The target is shikimate kinase, with the sequence: MPRSKTPCAAGDRPIVLIGPMAVGKSAIGQQLAQQLDAPFVDTDAVIVEGHGSIADIFASRGERAFREIEARTVARIIEAAAGTPTVVSLGGGSVLDSGTQQLLDRCTVVYLECDADTVAARIAKNSGRPLLAGDGIRRWKALFATRKPVYERLADIVLDVRQGTVPQLGLKLEAALCDFAAGKSPGSTTREINKTATTAANGSAAAKQEVEK

The starting design is a 93-residue minibinder: NEEDEEEQGDWSMSEFDAFDAMRELSRKPGEEGVDFQFEIVERVEKNGNTYDYLQKNDWAFVLYTGKNFALLDAFEGEDSLKEAKEMLEELTQ

Computed backbone of the complex, before any changes:
Amino acid sequence: MPRSKTPCAAGDRPIVLIGPMAVGKSAIGQQLAQQLDAPFVDTDAVIVEGHGSIADIFASRGERAFREIEARTVARIIEAAAGTPTVVSLGGGSVLDSGTQQLLDRCTVVYLECDADTVAARIAKNSGRPLLAGDGIRRWKALFATRKPVYERLADIVLDVRQGTVPQLGLKLEAALCDFAAGKSPGSTTREINKTATTAANGSAAAKQEVEK
Amino acid sequence: NEEDEEEQGDWSMSEFDAFDAMRELSRKPGEEGVDFQFEIVERVEKNGNTYDYLQKNDWAFVLYTGKNFALLDAFEGEDSLKEAKEMLEELTQ
């Protein structure tokens, strides 16, 4: 009997994966969709199918046109997925668009959390070159630092992806989705704190976690 | 160890994430809000694969598009154009 048909994990809202490069949005998204017997949509792949080469879009039309295409495509995908547990992966910069952020209120948002050193190592293994070495990794850390608060603010669930295989992470995510759907405290109160950050009494109290370690 | 090895591509940069990263790496201070655009300096197609040499400001990038996508390298500085061109020539020999 397939575990992917558990009703609590496969609700009636799209499941949207966000996060920076190299954190496995597409791989983990495909794995989760398979477990849930649900569709998977990679927004980047849809844009390429409909509009062609990304290099050509940037070269001929520029970033503004690219971001407009991206935002429209994300909106169309989320609207078409309404009422379904379709799994959607977003490009790392998609979350900066204010219209996209508003649409995410209607989704279950999963932030795939990693760190710069792990990302750099993964990119180096995949390409065979140390693309994020030297000054490159410093600039990437700065970029990541500016985006991390946005990912954290938007997320309903934070999944640490620094360790584990894609299948293991898919199972962890499915369990977290079940906990979230049940309205129970997940294995971490950080996600709930992030969603209700405006009511956090002490911002500096992050060292005074609500849950005793 | 094989259990510690991840499948190639599981953690790869998506095509749009790569362009987003290239924009952030090559953007000068004060270009926030300016319509950002790369120049395709050279494109070579070989055996169904596409290799692009892109430039912006003092950065250059070499891209591969075939069965999958890869950002092969990024170069910063006044010699970035020369380094990227040399890499492209080596890859397409």
């Amino acid at each position: 009997m397939p575990r992917s048909k558990t009703p609590c994990a496969a609700g009636d809202r799209p499941i949207v994966l966000i996060g920076p490069m190299a954190v496995g949005k597409s791989a983990i998204g495909q794995q989760l969709a398979q477990q849930l017997d649900a569709p998977f949509v990679d927004t980047d792949a849809v844009i390429v199918e409909g509009h062609g080469s990304i290099a050509d879009i940037f070269a001929s039309r520029g970033e503004r046109a690219f971001r407009e295409i991206e935002a429209r495509t994300v909106a169309r995908i989320i609207e078409a997925a309404a009422g379904t547990p379709t799994v959607v992966s977003l490009g790392g910069g998609s979350v900066l668009d204010s219209g996209t952020q508003q649409l995410l209120d209607r989704c279950t948002v999963v932030y795939l959390e990693c760190d710069a050193d792990t990302v750099a190592a993964r990119i180096a293994k995949n390409s065979g070159r140390p693309l994020l070495a030297g000054d490159g990794i410093r600039r990437w850390k700065a970029l990541f630092a500016t985006r991390k608060p946005v990912y954290e603010r938007l997320a309903d669930i934070v999944l640490d992806v620094r360790q584990g295989t894609v299948p293991q992470l898919g199972l962890k995510l499915e369990a977290a989705l079940c906990d979230f759907a049940a309205g129970k405290s997940p294995g971490s109160t950080t996600r709930e704190i992030n969603k209700t950050a405006t009511t956090a009494a002490n911002g500096s109290a992050a060292a005074k976690q609500e849950v005793e370690k | 160890n094989e259990e510690d090895e991840e499948e190639q591509g599981d953690w790869s940069m998506s095509e749009f994430d790569a362009f987003d990263a290239m924009r952030e790496l090559s953007r000068k201070p004060g270009e926030e809000g300016v319509d950002f655009q790369f120049e395709i300096v050279e494109r070579v197609e070989k055996n169904g694969n596409t290799y692009d040499y892109l430039q912006k400001n003092d950065w250059a990038f070499v891209l591969y598009t075939g069965k999958n996508f890869a950002l092969l390298d990024a170069f910063e500085g006044e010699d970035s154009l020369k380094e990227a061109k040399e890499m492209l020539e080596e890859l397409t020999q």

The site spans several target helices and loops. The binder's second helix lies against target Met21, Ile54, Phe58 and Phe66, and forms salt bridges with target Glu63, Arg67 and Arg147. The following binder loop runs along target Phe58 to Arg64, while binder Trp11 rests on target Val23, Gly24 and Arg122. Every structure described here, and every gain, loss or lack of change, is computed rather than measured.

Each candidate is compared with the parent sequence, the best design at that point. Edits are always to the binder.

The first candidate changes Arg43 to Ala, at a first-strand position that forms a salt bridge with target Asp56. It is probably a worse binder. Alanine makes no lasting contact, and binder Gln37 loses its packing against target Ala59, suggesting that the charge pair helps secure this region.

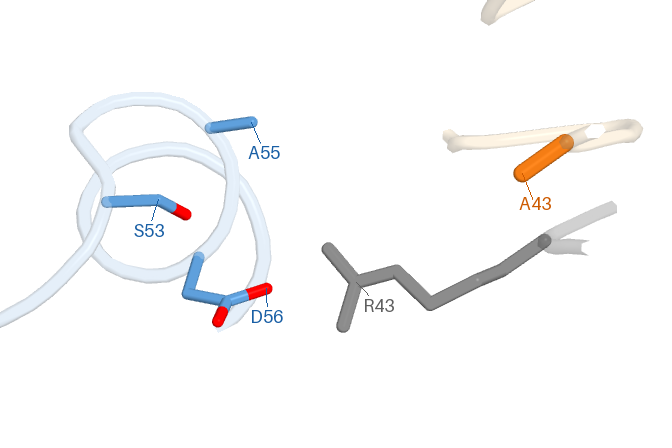
Arg43 to Ala beside target Ser53, Ala55 and Asp56, with the old side chain gray, the new one orange and target residues blue. These views use one predicted model apiece and draw its polar contacts as dashes; some don't hold up in repeat predictions, and the text doesn't count them.

Leu25 to Phe alters a second-helix residue whose backbone hydrogen-bonds to target Arg139. The predicted effect is a wash. Phenylalanine keeps that bond and adds packing against target Leu132 and Gly136, apparently to little benefit.

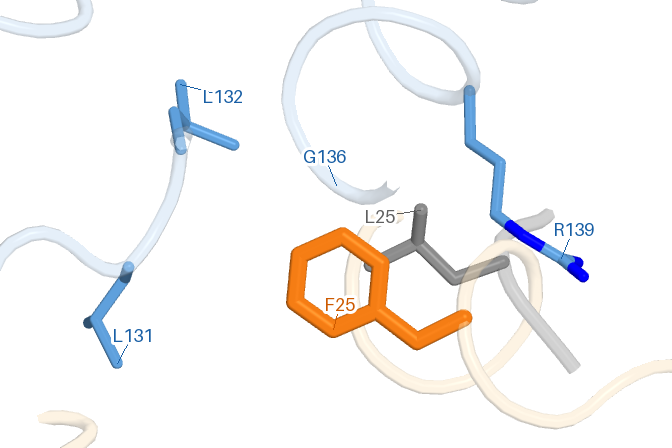
Leu25 to Phe, with target Leu131, Leu132, Gly136 and Arg139.

The binder is next changed by Leu72 to Asp, where the fourth strand grazes target Arg129. No net effect on binding is predicted. Aspartate only brushes target Ser127, so neither side chain seems engaged enough to matter.

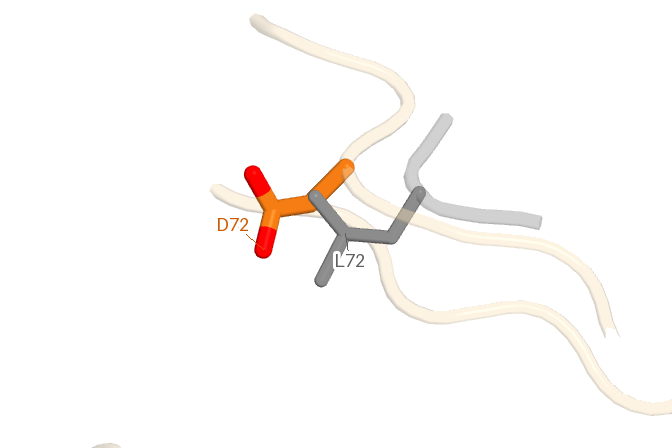
Leu72 to Asp, with no target residue near enough to draw.

Glu24 to Tyr and Phe36 to Arg come together. The glutamate lies against target Leu143, while the phenylalanine touches target Glu63 and shares a backbone hydrogen bond with it. With both edits in place, predicted binding is weaker than for the parent sequence. Tyrosine contacts target Ala142 and Leu143 and bonds to the latter's backbone, but arginine holds no stable contact. Losing the loop's grip may be responsible, although neither edit is tested alone.

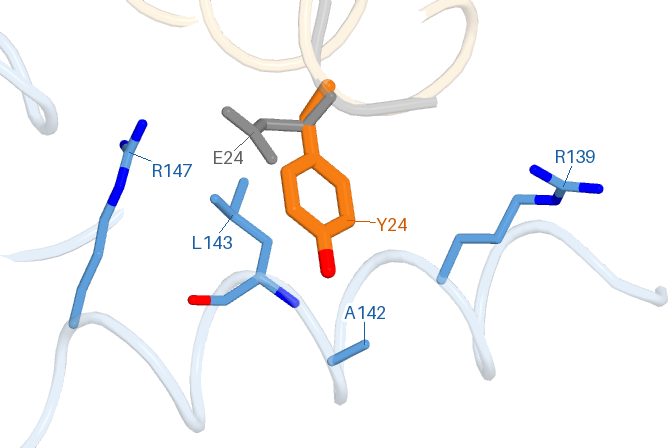
Glu24 to Tyr, with target Arg139, Ala142, Leu143 and Arg147.

Phe19 to Trp enlarges a second-helix ring seated on target Ile54, Ala55 and Phe58. All told, this candidate is expected to bind more weakly. Tryptophan meets the same residues, but binder Phe38 loses contact with target Phe58, perhaps crowded out by the larger ring.

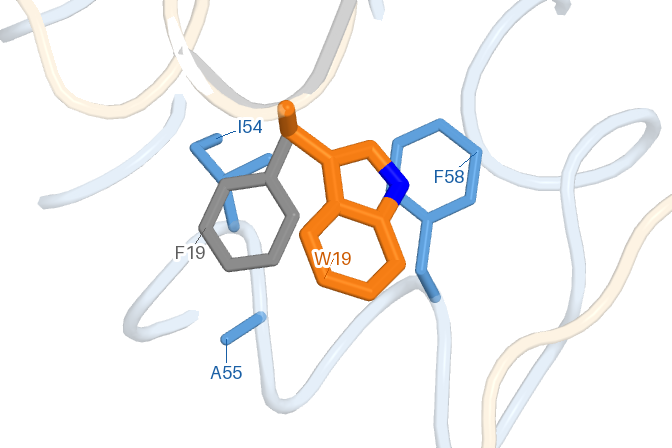
Phe19 to Trp, with target Ile54, Ala55 and Phe58.

Asp10 to Glu is paired with Phe38 to Pro. The first-helix aspartate touches target Ala27 and Val166, and the loop phenylalanine touches target Phe58. Modelling suggests better binding, and both edits enter the parent sequence. Proline still meets target Phe58, whereas glutamate has no settled contact here. Binder Leu71 reaches target Asn126, and binder Asp73 loses its salt bridge to target Arg129. Proline may stiffen the loop, but the credit cannot be assigned to either edit.

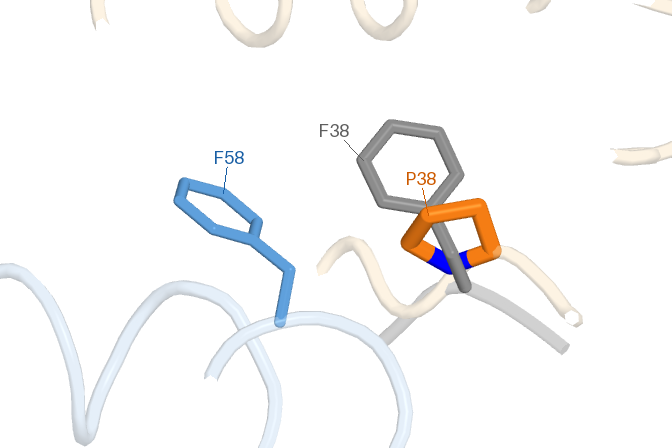
Phe38 to Pro, with target Phe58.

Asp35 to His replaces a loop residue that touches target Gly62 and Arg64 and hydrogen-bonds to the backbone of target Glu63 and Arg64. The result is probably a worse binder. Histidine lies against all three without those bonds, while binder Asp73 regains its salt bridge and binder Leu71 leaves target Asn126. The contacts do not settle which change matters.

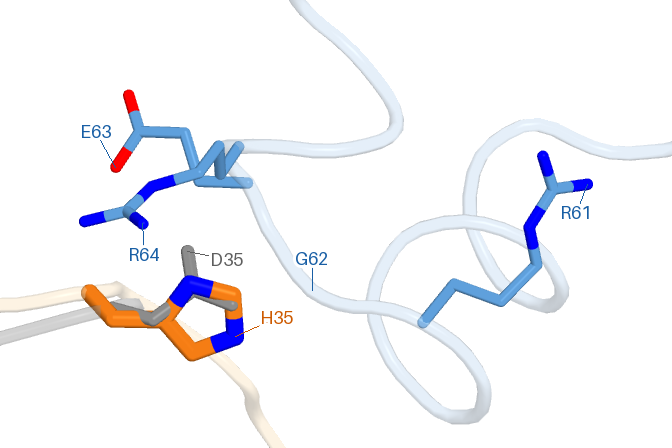
Asp35 to His, with target Arg61, Gly62, Glu63 and Arg64.

Arg23 to Tyr accompanies Asp73 to Phe. The second-helix arginine forms a salt bridge with target Glu63, close to the like charges of target Arg67 and Arg147; the aspartate skims target Ser127, Arg129 and Leu131. A large impairment is predicted. Tyrosine scarcely reaches target Glu63, while phenylalanine rests on target Ser127 and Arg129. The lost charge pair is a plausible cause, though either edit could contribute.

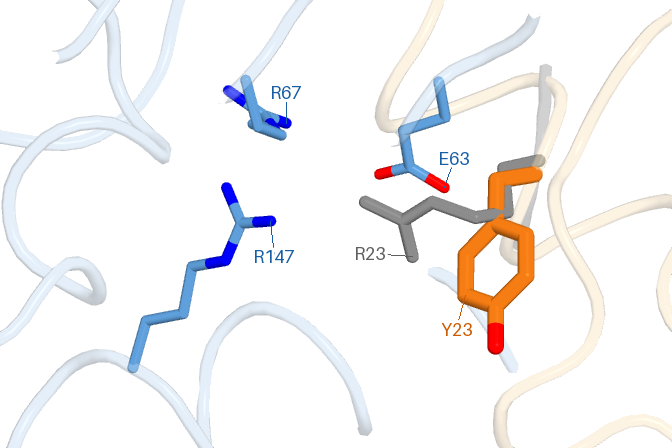
Arg23 to Tyr, with target Glu63, Arg67 and Arg147.

The second helix is changed by Ala21 to Leu, where alanine only just reaches target Met21 and Trp140. Enhanced binding is predicted, and the edit is carried forward. Leucine settles against target Leu132, probably filling hydrophobic space that a methyl group leaves open. Among other shifts, binder Glu24 gains a backbone hydrogen bond to target Arg139, and binder Leu71 moves from target Asn126 to Leu131.

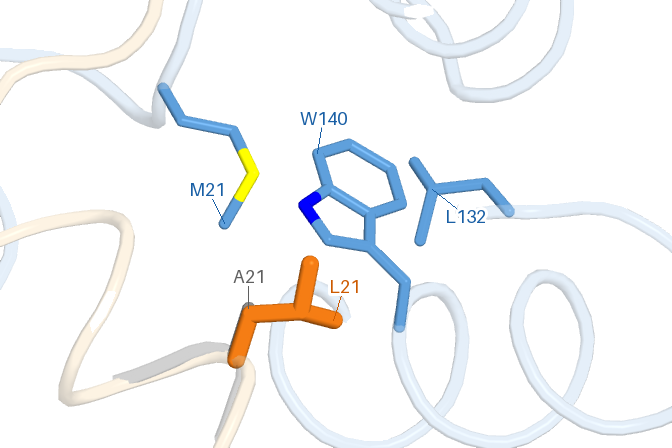
Ala21 to Leu, with target Met21, Leu132 and Trp140.

Phe16 to Ser removes a second-helix ring lodged among target Thr43, Asp44, Ile47, Ile54, Phe66, Glu70 and Gly91. With serine in place, computed binding is stronger, and this becomes the parent sequence. Serine still touches target Phe66 and hydrogen-bonds to target Asp44 through both backbone and side chain. Binder Glu15 gains a bond to the backbone of target Ala55, and binder Leu21 reaches target Met21. This partly acidic pocket seems to suit a small hydroxyl better than a bulky ring.

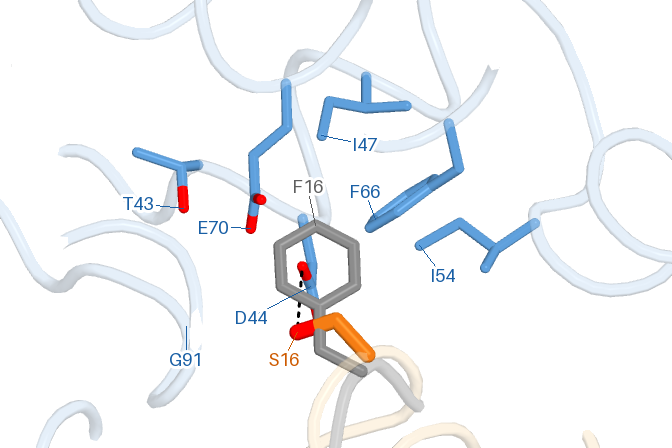
Phe16 to Ser, with target residues including Asp44, Ile54, Phe66 and Glu70.

Tyr64 to Lys affects a third-strand residue with no persistent target contact. Overall, the candidate is expected to bind no differently. Lysine is equally unengaged, and a salt bridge between binder Glu7 and target Lys125 disappears without evident cost.

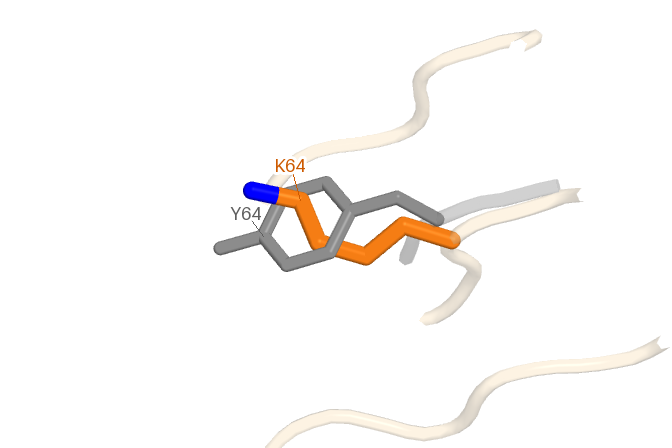
Tyr64 to Lys, with no target residue near enough to draw.

Glu7 to Lys reverses the first-helix charge that pairs with target Lys125. Modelling suggests unchanged binding. Lysine finds no partner, binder Trp11 loses a backbone hydrogen bond to target Asn126, and binder Ser14 gains a bond to target Asp44. The salt bridge may be dispensable, or these changes may cancel.

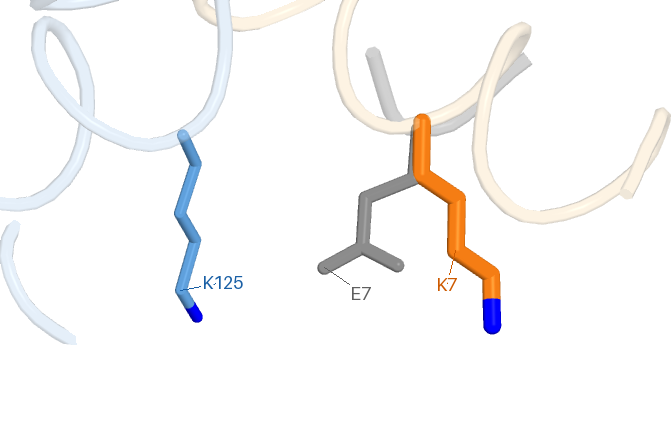
Glu7 to Lys, with target Lys125.

Gln37 to Leu replaces a loop amide that hydrogen-bonds to the backbone of target Ala59 and Ser60 and touches target Ala59 and Gly62. This is probably a far worse binder. Leucine lies instead against target Phe58 and Glu63, and binder Trp11 and Arg23 lose some packing. Despite new hydrogen bonds from binder Ser14 and Glu15, the likely explanation is that a hydrocarbon cannot replace the amide's polar anchoring.

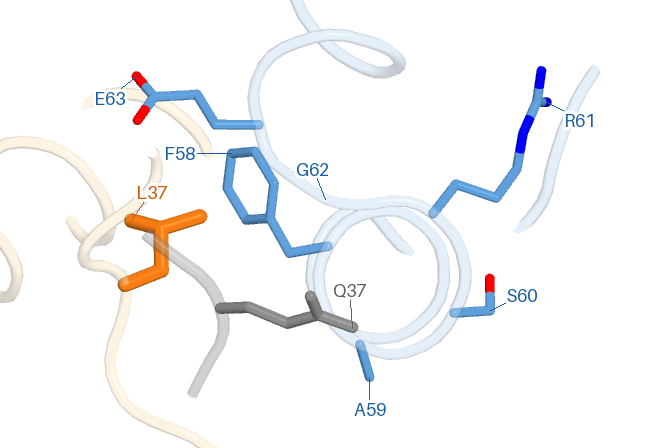
Gln37 to Leu, with target Phe58 through Glu63.

Asp35 to Tyr returns to the carboxylate bonded to the backbone of target Glu63 and Arg64. The predicted effect is roughly neutral. Tyrosine rests against both residues without those bonds; binder Phe36 gains a backbone bond to target Glu63, and binder Gln37 loses its bond to target Ser60. Since histidine also forfeits the aspartate's bonds, their loss alone cannot explain both outcomes, and tyrosine may allow better compensation.

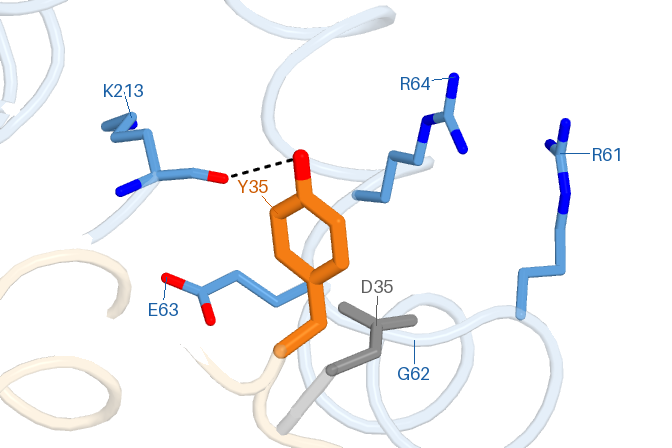
Asp35 to Tyr, with target Arg61 through Arg64 and Lys213.

The binder is changed by Phe36 to Ile and Leu72 to Arg. The phenylalanine touches target Phe58 and Glu63, pairing backbones with the latter, and the leucine grazes target Ser127. Impaired binding is predicted. Isoleucine preserves these loop contacts, but neighbouring binder Asp35 loses its bond to target Glu63. Arginine bonds to the backbone of target Ser127, close to target Arg129. Charge repulsion, a disturbed loop or both could be responsible.

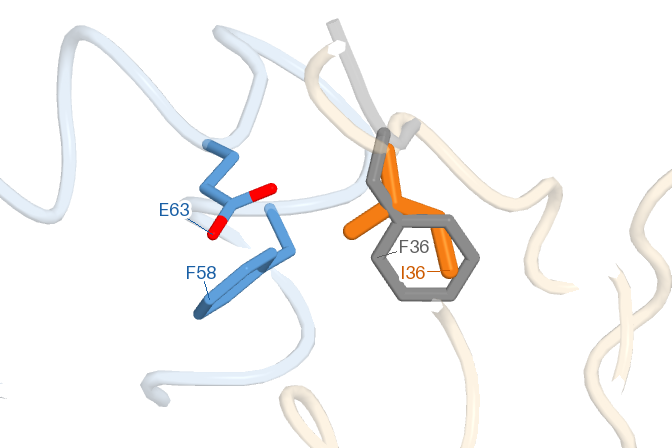
Phe36 to Ile, with target Phe58 and Glu63.

Tyr53 to Ile alters a second-strand residue with no sustained target contact. With isoleucine in place, predicted binding is stronger than for the parent sequence, and the edit is kept. Isoleucine likewise has no target partner, while binder Glu7 and Trp11 lose contact with target Lys125 and Leu169, respectively. The contacts do not explain the gain, although a beta-branched residue may steady the strand.

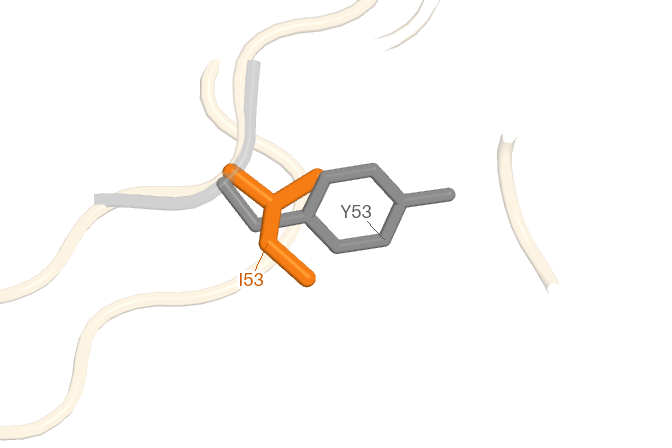
Tyr53 to Ile, with no target residue near enough to draw.

The best design overall combines Asp10 to Glu, Phe16 to Ser, Ala21 to Leu, Phe38 to Pro and Tyr53 to Ile. It is predicted to bind far better than the start, with a confidently modelled interface. Its sequence is: NEEDEEEQGEWSMSESDAFDLMRELSRKPGEEGVDFQPEIVERVEKNGNTYDILQKNDWAFVLYTGKNFALLDAFEGEDSLKEAKEMLEELTQ

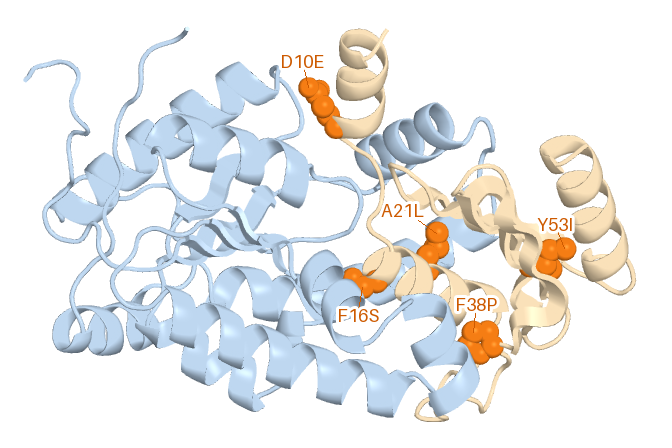
The final complex, with the target pale blue, the binder pale orange and side chains that differ from the start as orange spheres.

Against this target, the predictions favor a binder helix with a small hydrogen-bonding residue at position 16 for target Asp44, phenylalanine rather than tryptophan at 19, and leucine at 21 for target Met21 and Leu132. The preferred design retains salt bridges from binder Asp20 to target Arg67 and Arg147, binder Arg23 to target Glu63, and binder Arg43 to target Asp56, along with the packing of binder Trp11, although only Arg43 among these is tested alone.

In the binder loop, the predictions most clearly favor an amide at 37 that can bond to the target backbone. Position 35 accepts aspartate or tyrosine but fares worse with histidine, while support for Phe36 and Pro38 comes only from paired edits. Away from the interface, isoleucine is preferred to tyrosine at binder position 53. The changes to avoid are those expected to crowd the patch around target Phe58, break the charge pairs with target Asp56 and Glu63, or trade the loop's amide anchor for hydrophobic contact.